How does a nanobody grip a surface where broad aromatic rings lie among charged side chains? Covering the rings frees them from water, but burying a charge without a partner is costly. That is the problem at this site, a patch of strands and loops on a cupin type-2 domain-containing protein from Bacillales. All structures and binding outcomes here are computed, and none is measured.

Target: MKRLLPFMSASDGKDAGGTAANDNVSAFYFEENGGIPNNPFLPVLIYHGVFKGRTDEIEKVFQKNNWGNNWVWTIFPYHHFHSNSHEVIAVRSGHAKVQLGGPQGKIFTISEGDCVLMPAGTGHKRIESGGGFAVTGGYPGGQDYDTQMRADETLRENIRKTGMPETDPVFGKNGPLFSYWTPEPGGKAG

Starting nanobody: EVQLLESGGGEVQPGGSLRLSCAASGFTGEILISSWYRQAPGKQREWVSTIFSDGITVYAESVKGRFTISRDNAKNTLYLQMSSLRAEDTAVYYCAKAGPGRLPKPGRPEGYDYWGQGTLVTVKP

Predicted starting complex, target first:
């Protein structure tokens, strides 16, 4: 049974204290599972409806906030992750069920105007979709990125070394990202 | 040996229709992503449409509403139904396919394992 609010008291890393300090943002942590490493330090952020009614602005907003190398496509229908970059996606049209955090992760319904920010290592897979589902993607600094289906120690090291981005992809320098993402000791700023 | 063979190209009047086919043979593994690309003279190869193994389709903005990608798994054939053709649709059309170990980037030709030789579509001025 799922509540309307983010998970309130999970002790296994799935509940990120999802009472957002910022209006419509929820946070979720995921532990490694099923060959998908996830990010042991940073939560996935879901920005609910932030582009509703203005999905034609998604790419411009991402580019303004230095989340470039943009594209319009879908989410792959198998578990995958990027070890060397964070990724943001925003739903341009339609809706989908997506599994975040690997095979033992959580299934979310996302729809037009929703935005999902995935730290390096986050597993993601499209389970089903409808209504002409399409997303716009972006990466800090417009960097190139890898795509992987199974962790190894090299890839886990990449995840640990992926630094903080300079800006929130939606809100810029002072956005909600910085309320949830903090550098680990020895981590590197983006 | 894996082979992709496009057919169905030809000359057509503006506003006309064509159906391209891409017959696949020699595959022993799963194919997750099938796409159409096109290349006009003097231009870079351009993404047209993609169909995923679960049947989801995506289209380049320039062809949305006019082109339909589909497949017949029993015949191992990928299709592109083109309608309302325009002069700017003139190009060599290629099919491309990628399996589970390859994850092409959206809209980019890099990362596809297999490419056909292409079929020419000419839309008269």

Numbering runs sequentially along each chain, with no antibody scheme. Every mutation is made in the binder, starting from the baseline, the best design so far.

E30P in CDR1 and G107Q in CDR3 replace residues with no lasting target contact. The variant is predicted to engage the target far less strongly than the baseline. It has no reliable pose, and the contacts do not explain why.

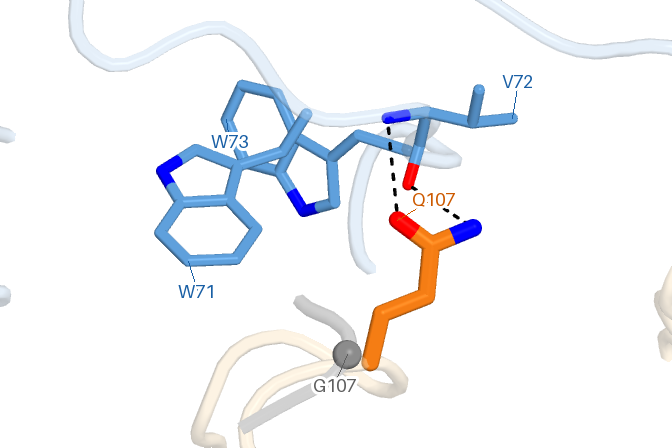
G107Q near target W71, V72 and W73, with the old residue gray, the new one orange and the target blue. Here and below, any dashes link polar atoms that lie close in one sampled model; the text counts only contacts that most of the models share.

V58M alters a CDR2 valine resting on target W73, and K105I a CDR3 lysine that pairs with target D144 and lies along Y145. I read this as a large predicted loss for binding. No clear pose emerges; the missing charge is a plausible cause, though M58 may contribute.

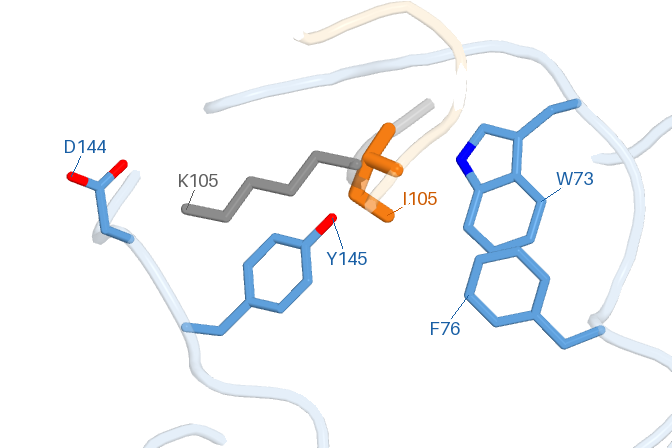
K105I with target W73, F76, D144 and Y145.

D54W replaces the CDR2 salt-bridge partner of target R126, and P100Y a CDR3 proline without a regular partner. On this pair, the prediction is much looser binding. Placement is uncertain, perhaps because two bulky rings are hard to accommodate.

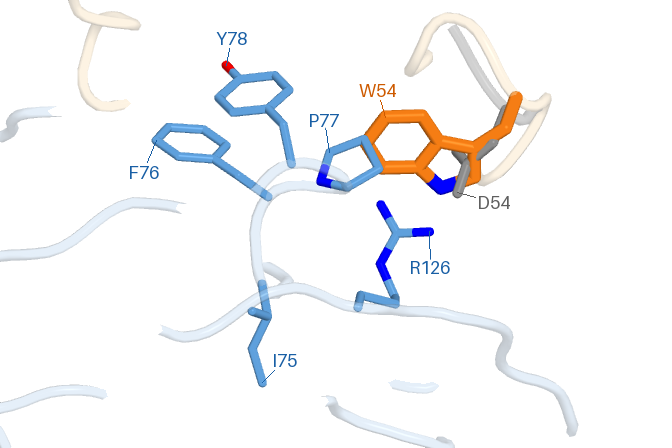
D54W overlaid on the baseline pose, near target F76, P77, Y78 and R126.

S53D changes a CDR2 serine that grazes target P77, and G107L the contact-free glycine. This variant is predicted to engage more strongly and becomes the baseline. D53 lies against target Y78 and hydrogen-bonds to it, including through backbone, while binder I33 also reaches that ring. L107 covers target W73, probably burying nonpolar surface, but either mutation could supply the gain.

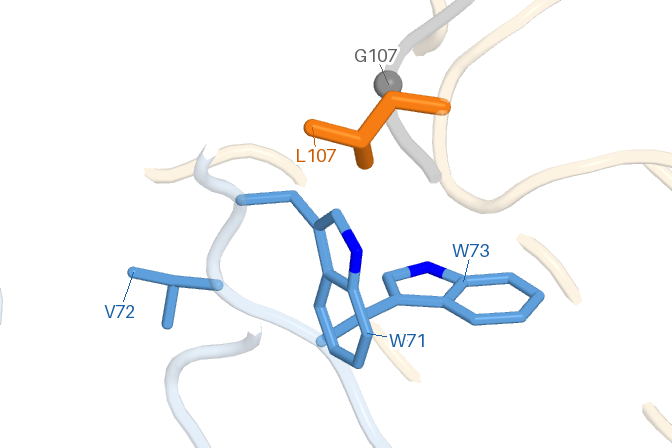
G107L beside target W71, V72 and W73.

I33V shortens a CDR1 residue touching target F76 and Y78, while P100S replaces a proline now brushing target M149. As I see it, this is a predicted gain, and both mutations carry forward. V33 keeps only F76, and S100 has no stable partner. With no contacts added, the improvement is unexplained.

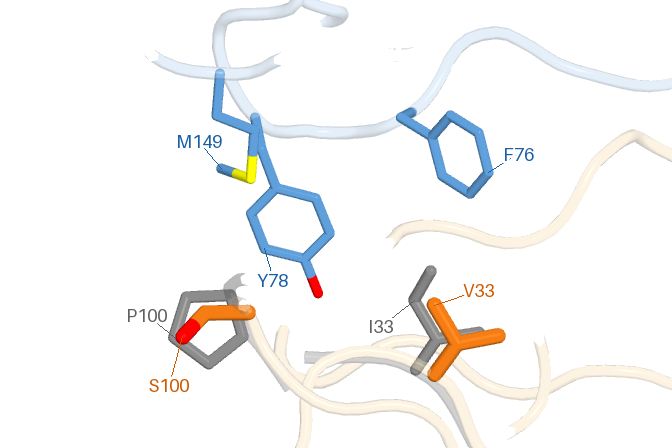
I33V and P100S with target F76, Y78 and M149.

I56D and P104I replace a CDR2 isoleucine against target R126 and a CDR3 proline against target F76. For these two, modelled binding is far looser, with no dependable pose. Losing proline's rigid ring may unsettle the loop, although its effect is not isolated.

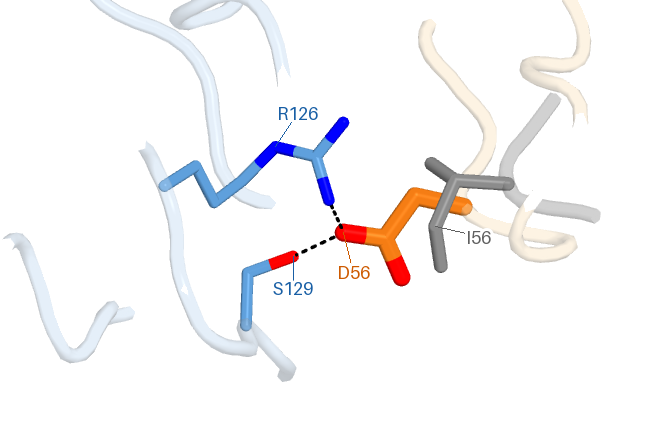
I56D near target R126 and S129.

L103P removes a CDR3 leucine nestled among target F76, Y78, H80, T147 and M149; E110N changes a residue without persistent contact. The variant is expected to engage far more weakly than the baseline. Its pose is unresolved, and I suspect proline cannot fill the leucine's space.

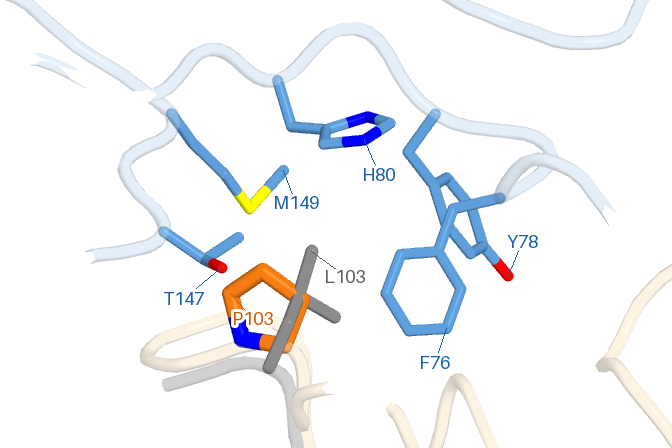
L103P among target F76, Y78, H80, T147 and M149.

K105F replaces the lysine that pairs with target D144 and hydrogen-bonds to the Y145 backbone, and L107V shortens the leucine on target W73. I count this a large computed loss. F105 still leans on Y145 and V107 on W73, but both polar links vanish, suggesting that a ring cannot substitute for the amine. Binder L32, V33 and D53 also lose contacts.

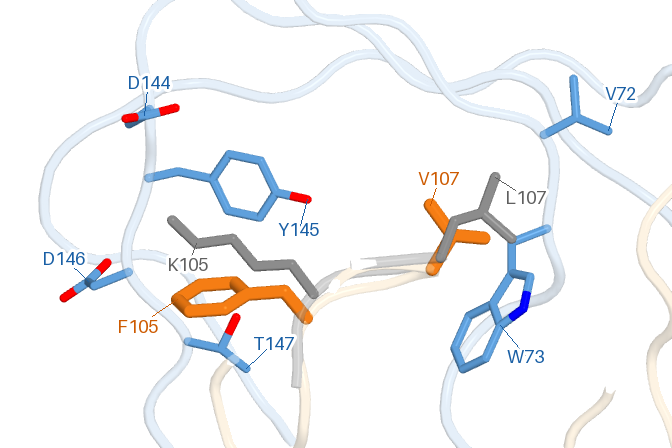
K105F and L107V with target W73, D144 and Y145.

F52Y adds a hydroxyl to the CDR2 ring lying across target W73, T74, F76 and P77. R108N replaces a CDR3 arginine now paired with target D144. Here the prediction is much looser binding, without a settled pose. A buried hydroxyl or the lost charge could be responsible.

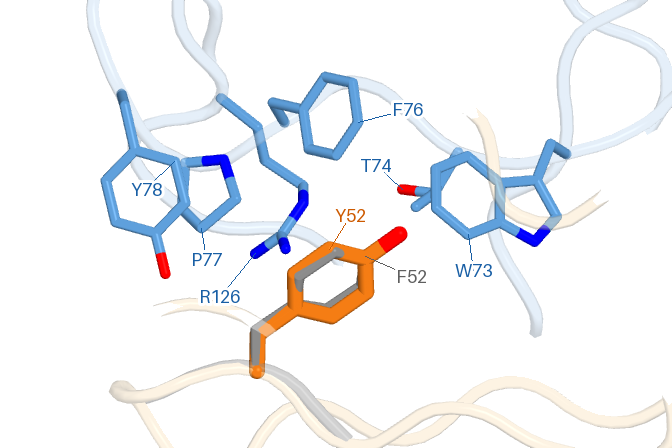
F52Y overlaid on the baseline pose, with target W73, T74, F76 and P77.

D54Q neutralizes the aspartate that touches target P77 and pairs with R126, while L107F enlarges the residue on target W73. Predicted engagement is far weaker than the baseline's. No trustworthy pose results; phenylalanine may fit poorly, but its effect cannot be separated from D54Q.

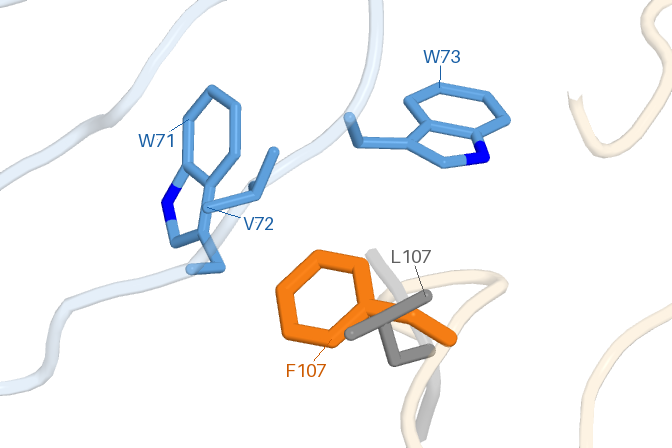
L107F beside target W71, V72 and W73.

S100A changes the unpartnered serine, and L103H the leucine lodged among target F76, Y78 and their neighbours. To my eye, this is a large predicted loss. The binder cannot be placed reliably, possibly because polar histidine suits this largely nonpolar recess poorly.

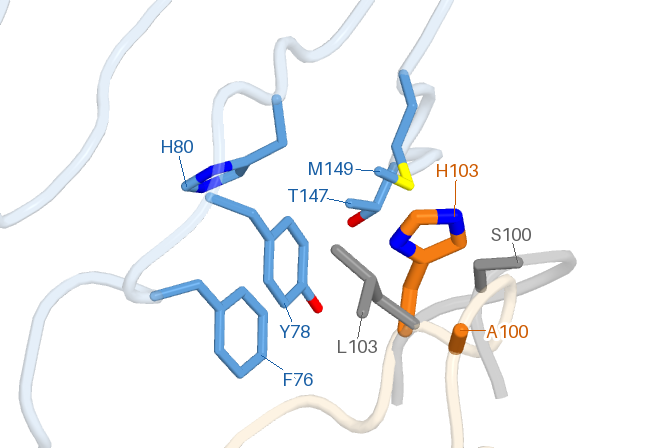
L103H and S100A with target F76, Y78, H80, T147 and M149.

D53I replaces a hydrogen-bonding partner of target Y78, and I56D again replaces the isoleucine on target R126. On this combination, computed binding is looser. D56 forms a salt bridge with R126, but I53 disengages, binder L32 loses its backbone hydrogen bond to Y78, and binder V33 and L103 leave target F76. The new charge pair apparently cannot repay these losses.

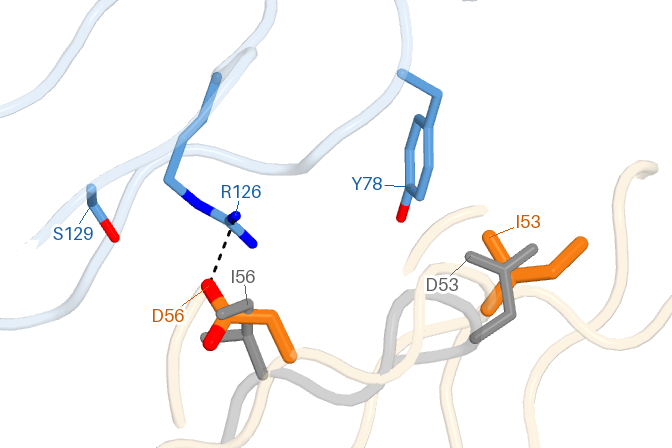
I56D and D53I with target Y78, R126 and S129.

D53S reverts the aspartate on target Y78, and V58A trims the valine on target W73 and T74. The variant is modelled to engage less strongly than the baseline. S53 keeps the hydrogen bonds but no longer nestles against Y78, and A58 only skims W73, so reduced packing is the likely cost.

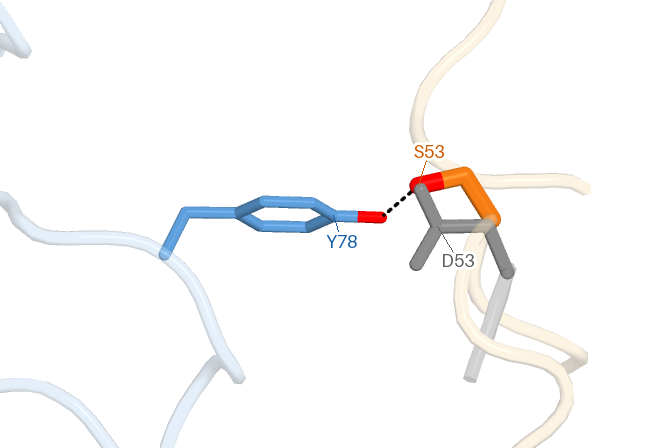
D53S beside target Y78.

I56L reshapes the side chain on target R126, and K105N replaces the lysine holding target D144 and Y145. I take this as a large predicted loss. No convincing pose remains; asparagine, short and neutral, probably cannot reproduce the lysine's links.

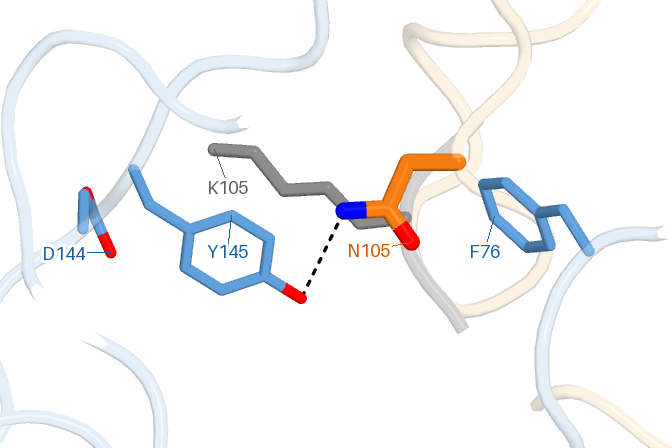
K105N with target F76, D144 and Y145.

V58N and L107G replace two aliphatic residues resting on target W73. For this pair, expected binding is far looser. N58 stays on W73 but leaves target T74, G107 loses contact, and binder L32 and V33 shed interactions too. Thinner nonpolar cover on the tryptophan may loosen the wider interface.

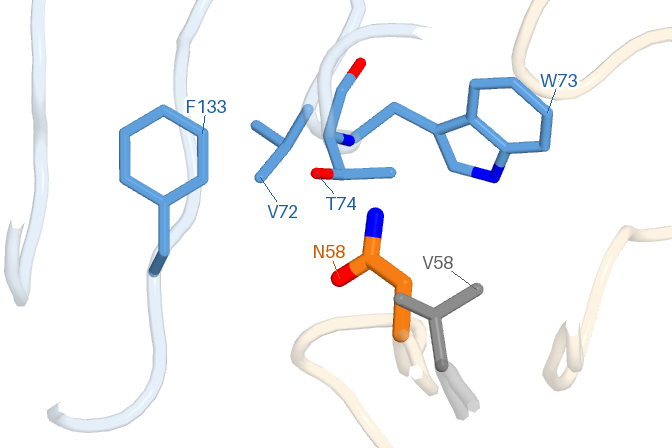
V58N near target V72, W73, T74 and F133.

S100D puts a charge in place of the unpartnered serine, and L107I swaps the leucine on target W73 for its isomer. The variant is predicted to engage about as strongly as the baseline, which stays. D100 finds no partner, while I107 touches target W71 and W73, suggesting that either isomer can serve.

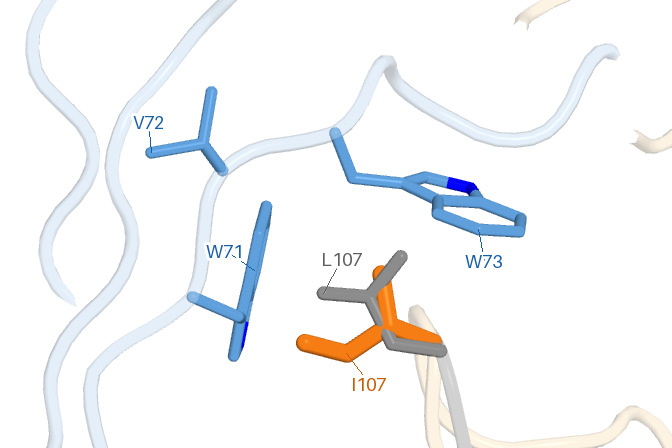
L107I with target W71, V72 and W73.

E30P replaces the glutamate that lacks a regular contact, and I56G strips away the side chain on target R126. The way I see it, this is a large predicted gain, and both mutations are kept. Neither new residue holds the target. Binder F52 gains target Y78, while D53 loses a hydrogen bond to it and D54 loses the R126 salt bridge. Glycine may let CDR2 settle closer to the rings, but the contacts explain little. E30P also appeared in a much weaker predicted binder, so its contribution is unclear.

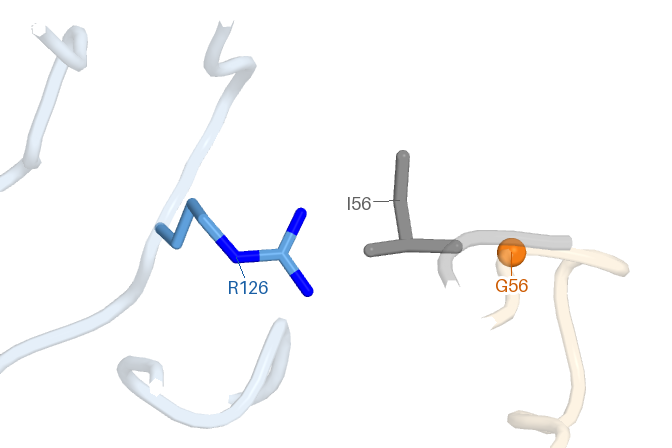
I56G beside target R126.

This variant is the best overall and is predicted to bind far better than the start. It carries E30P, I33V, S53D, I56G, P100S and G107L.

Final nanobody: EVQLLESGGGEVQPGGSLRLSCAASGFTGPILVSSWYRQAPGKQREWVSTIFDDGGTVYAESVKGRFTISRDNAKNTLYLQMSSLRAEDTAVYYCAKAGSGRLPKPLRPEGYDYWGQGTLVTVKP

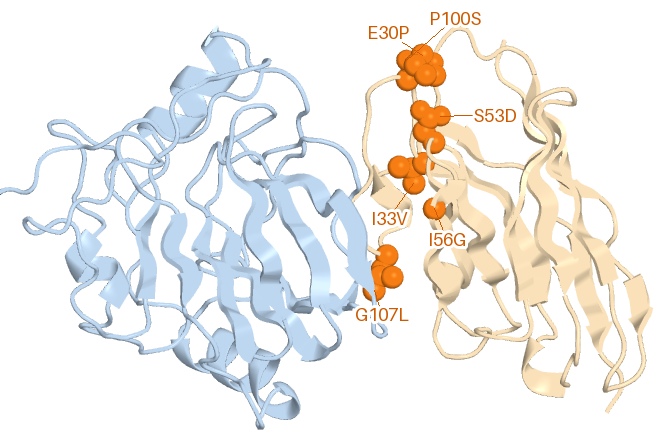
The final complex, with the target pale blue, the binder pale orange and side chains that differ from the start as orange spheres.

The predictions favor close nonpolar cover over this target's aromatic rings. In the confidently modelled final interface, binder W47, T50, P106 and L107 gather on target W73, binder V33 and P104 meet target F76, and binder F52 spans both rings and reaches target Y78. Leucine is favored at binder position 103, in the recess beside target F76 and Y78, and leucine or isoleucine at 107. The favored polar anchors are binder K105, reaching target D144 and the Y145 backbone, and the backbone hydrogen bonds joining binder L32 and D53 to target Y78. Contact with target R126 appears dispensable, and glycine serves at binder position 56.

Because mutations come in pairs, the warnings are provisional. On the binder, the predictions disfavor replacing K105 with a neutral residue, putting proline or histidine at 103, disturbing F52, V58 or P104, and trading the hold on target Y78 for a salt bridge elsewhere.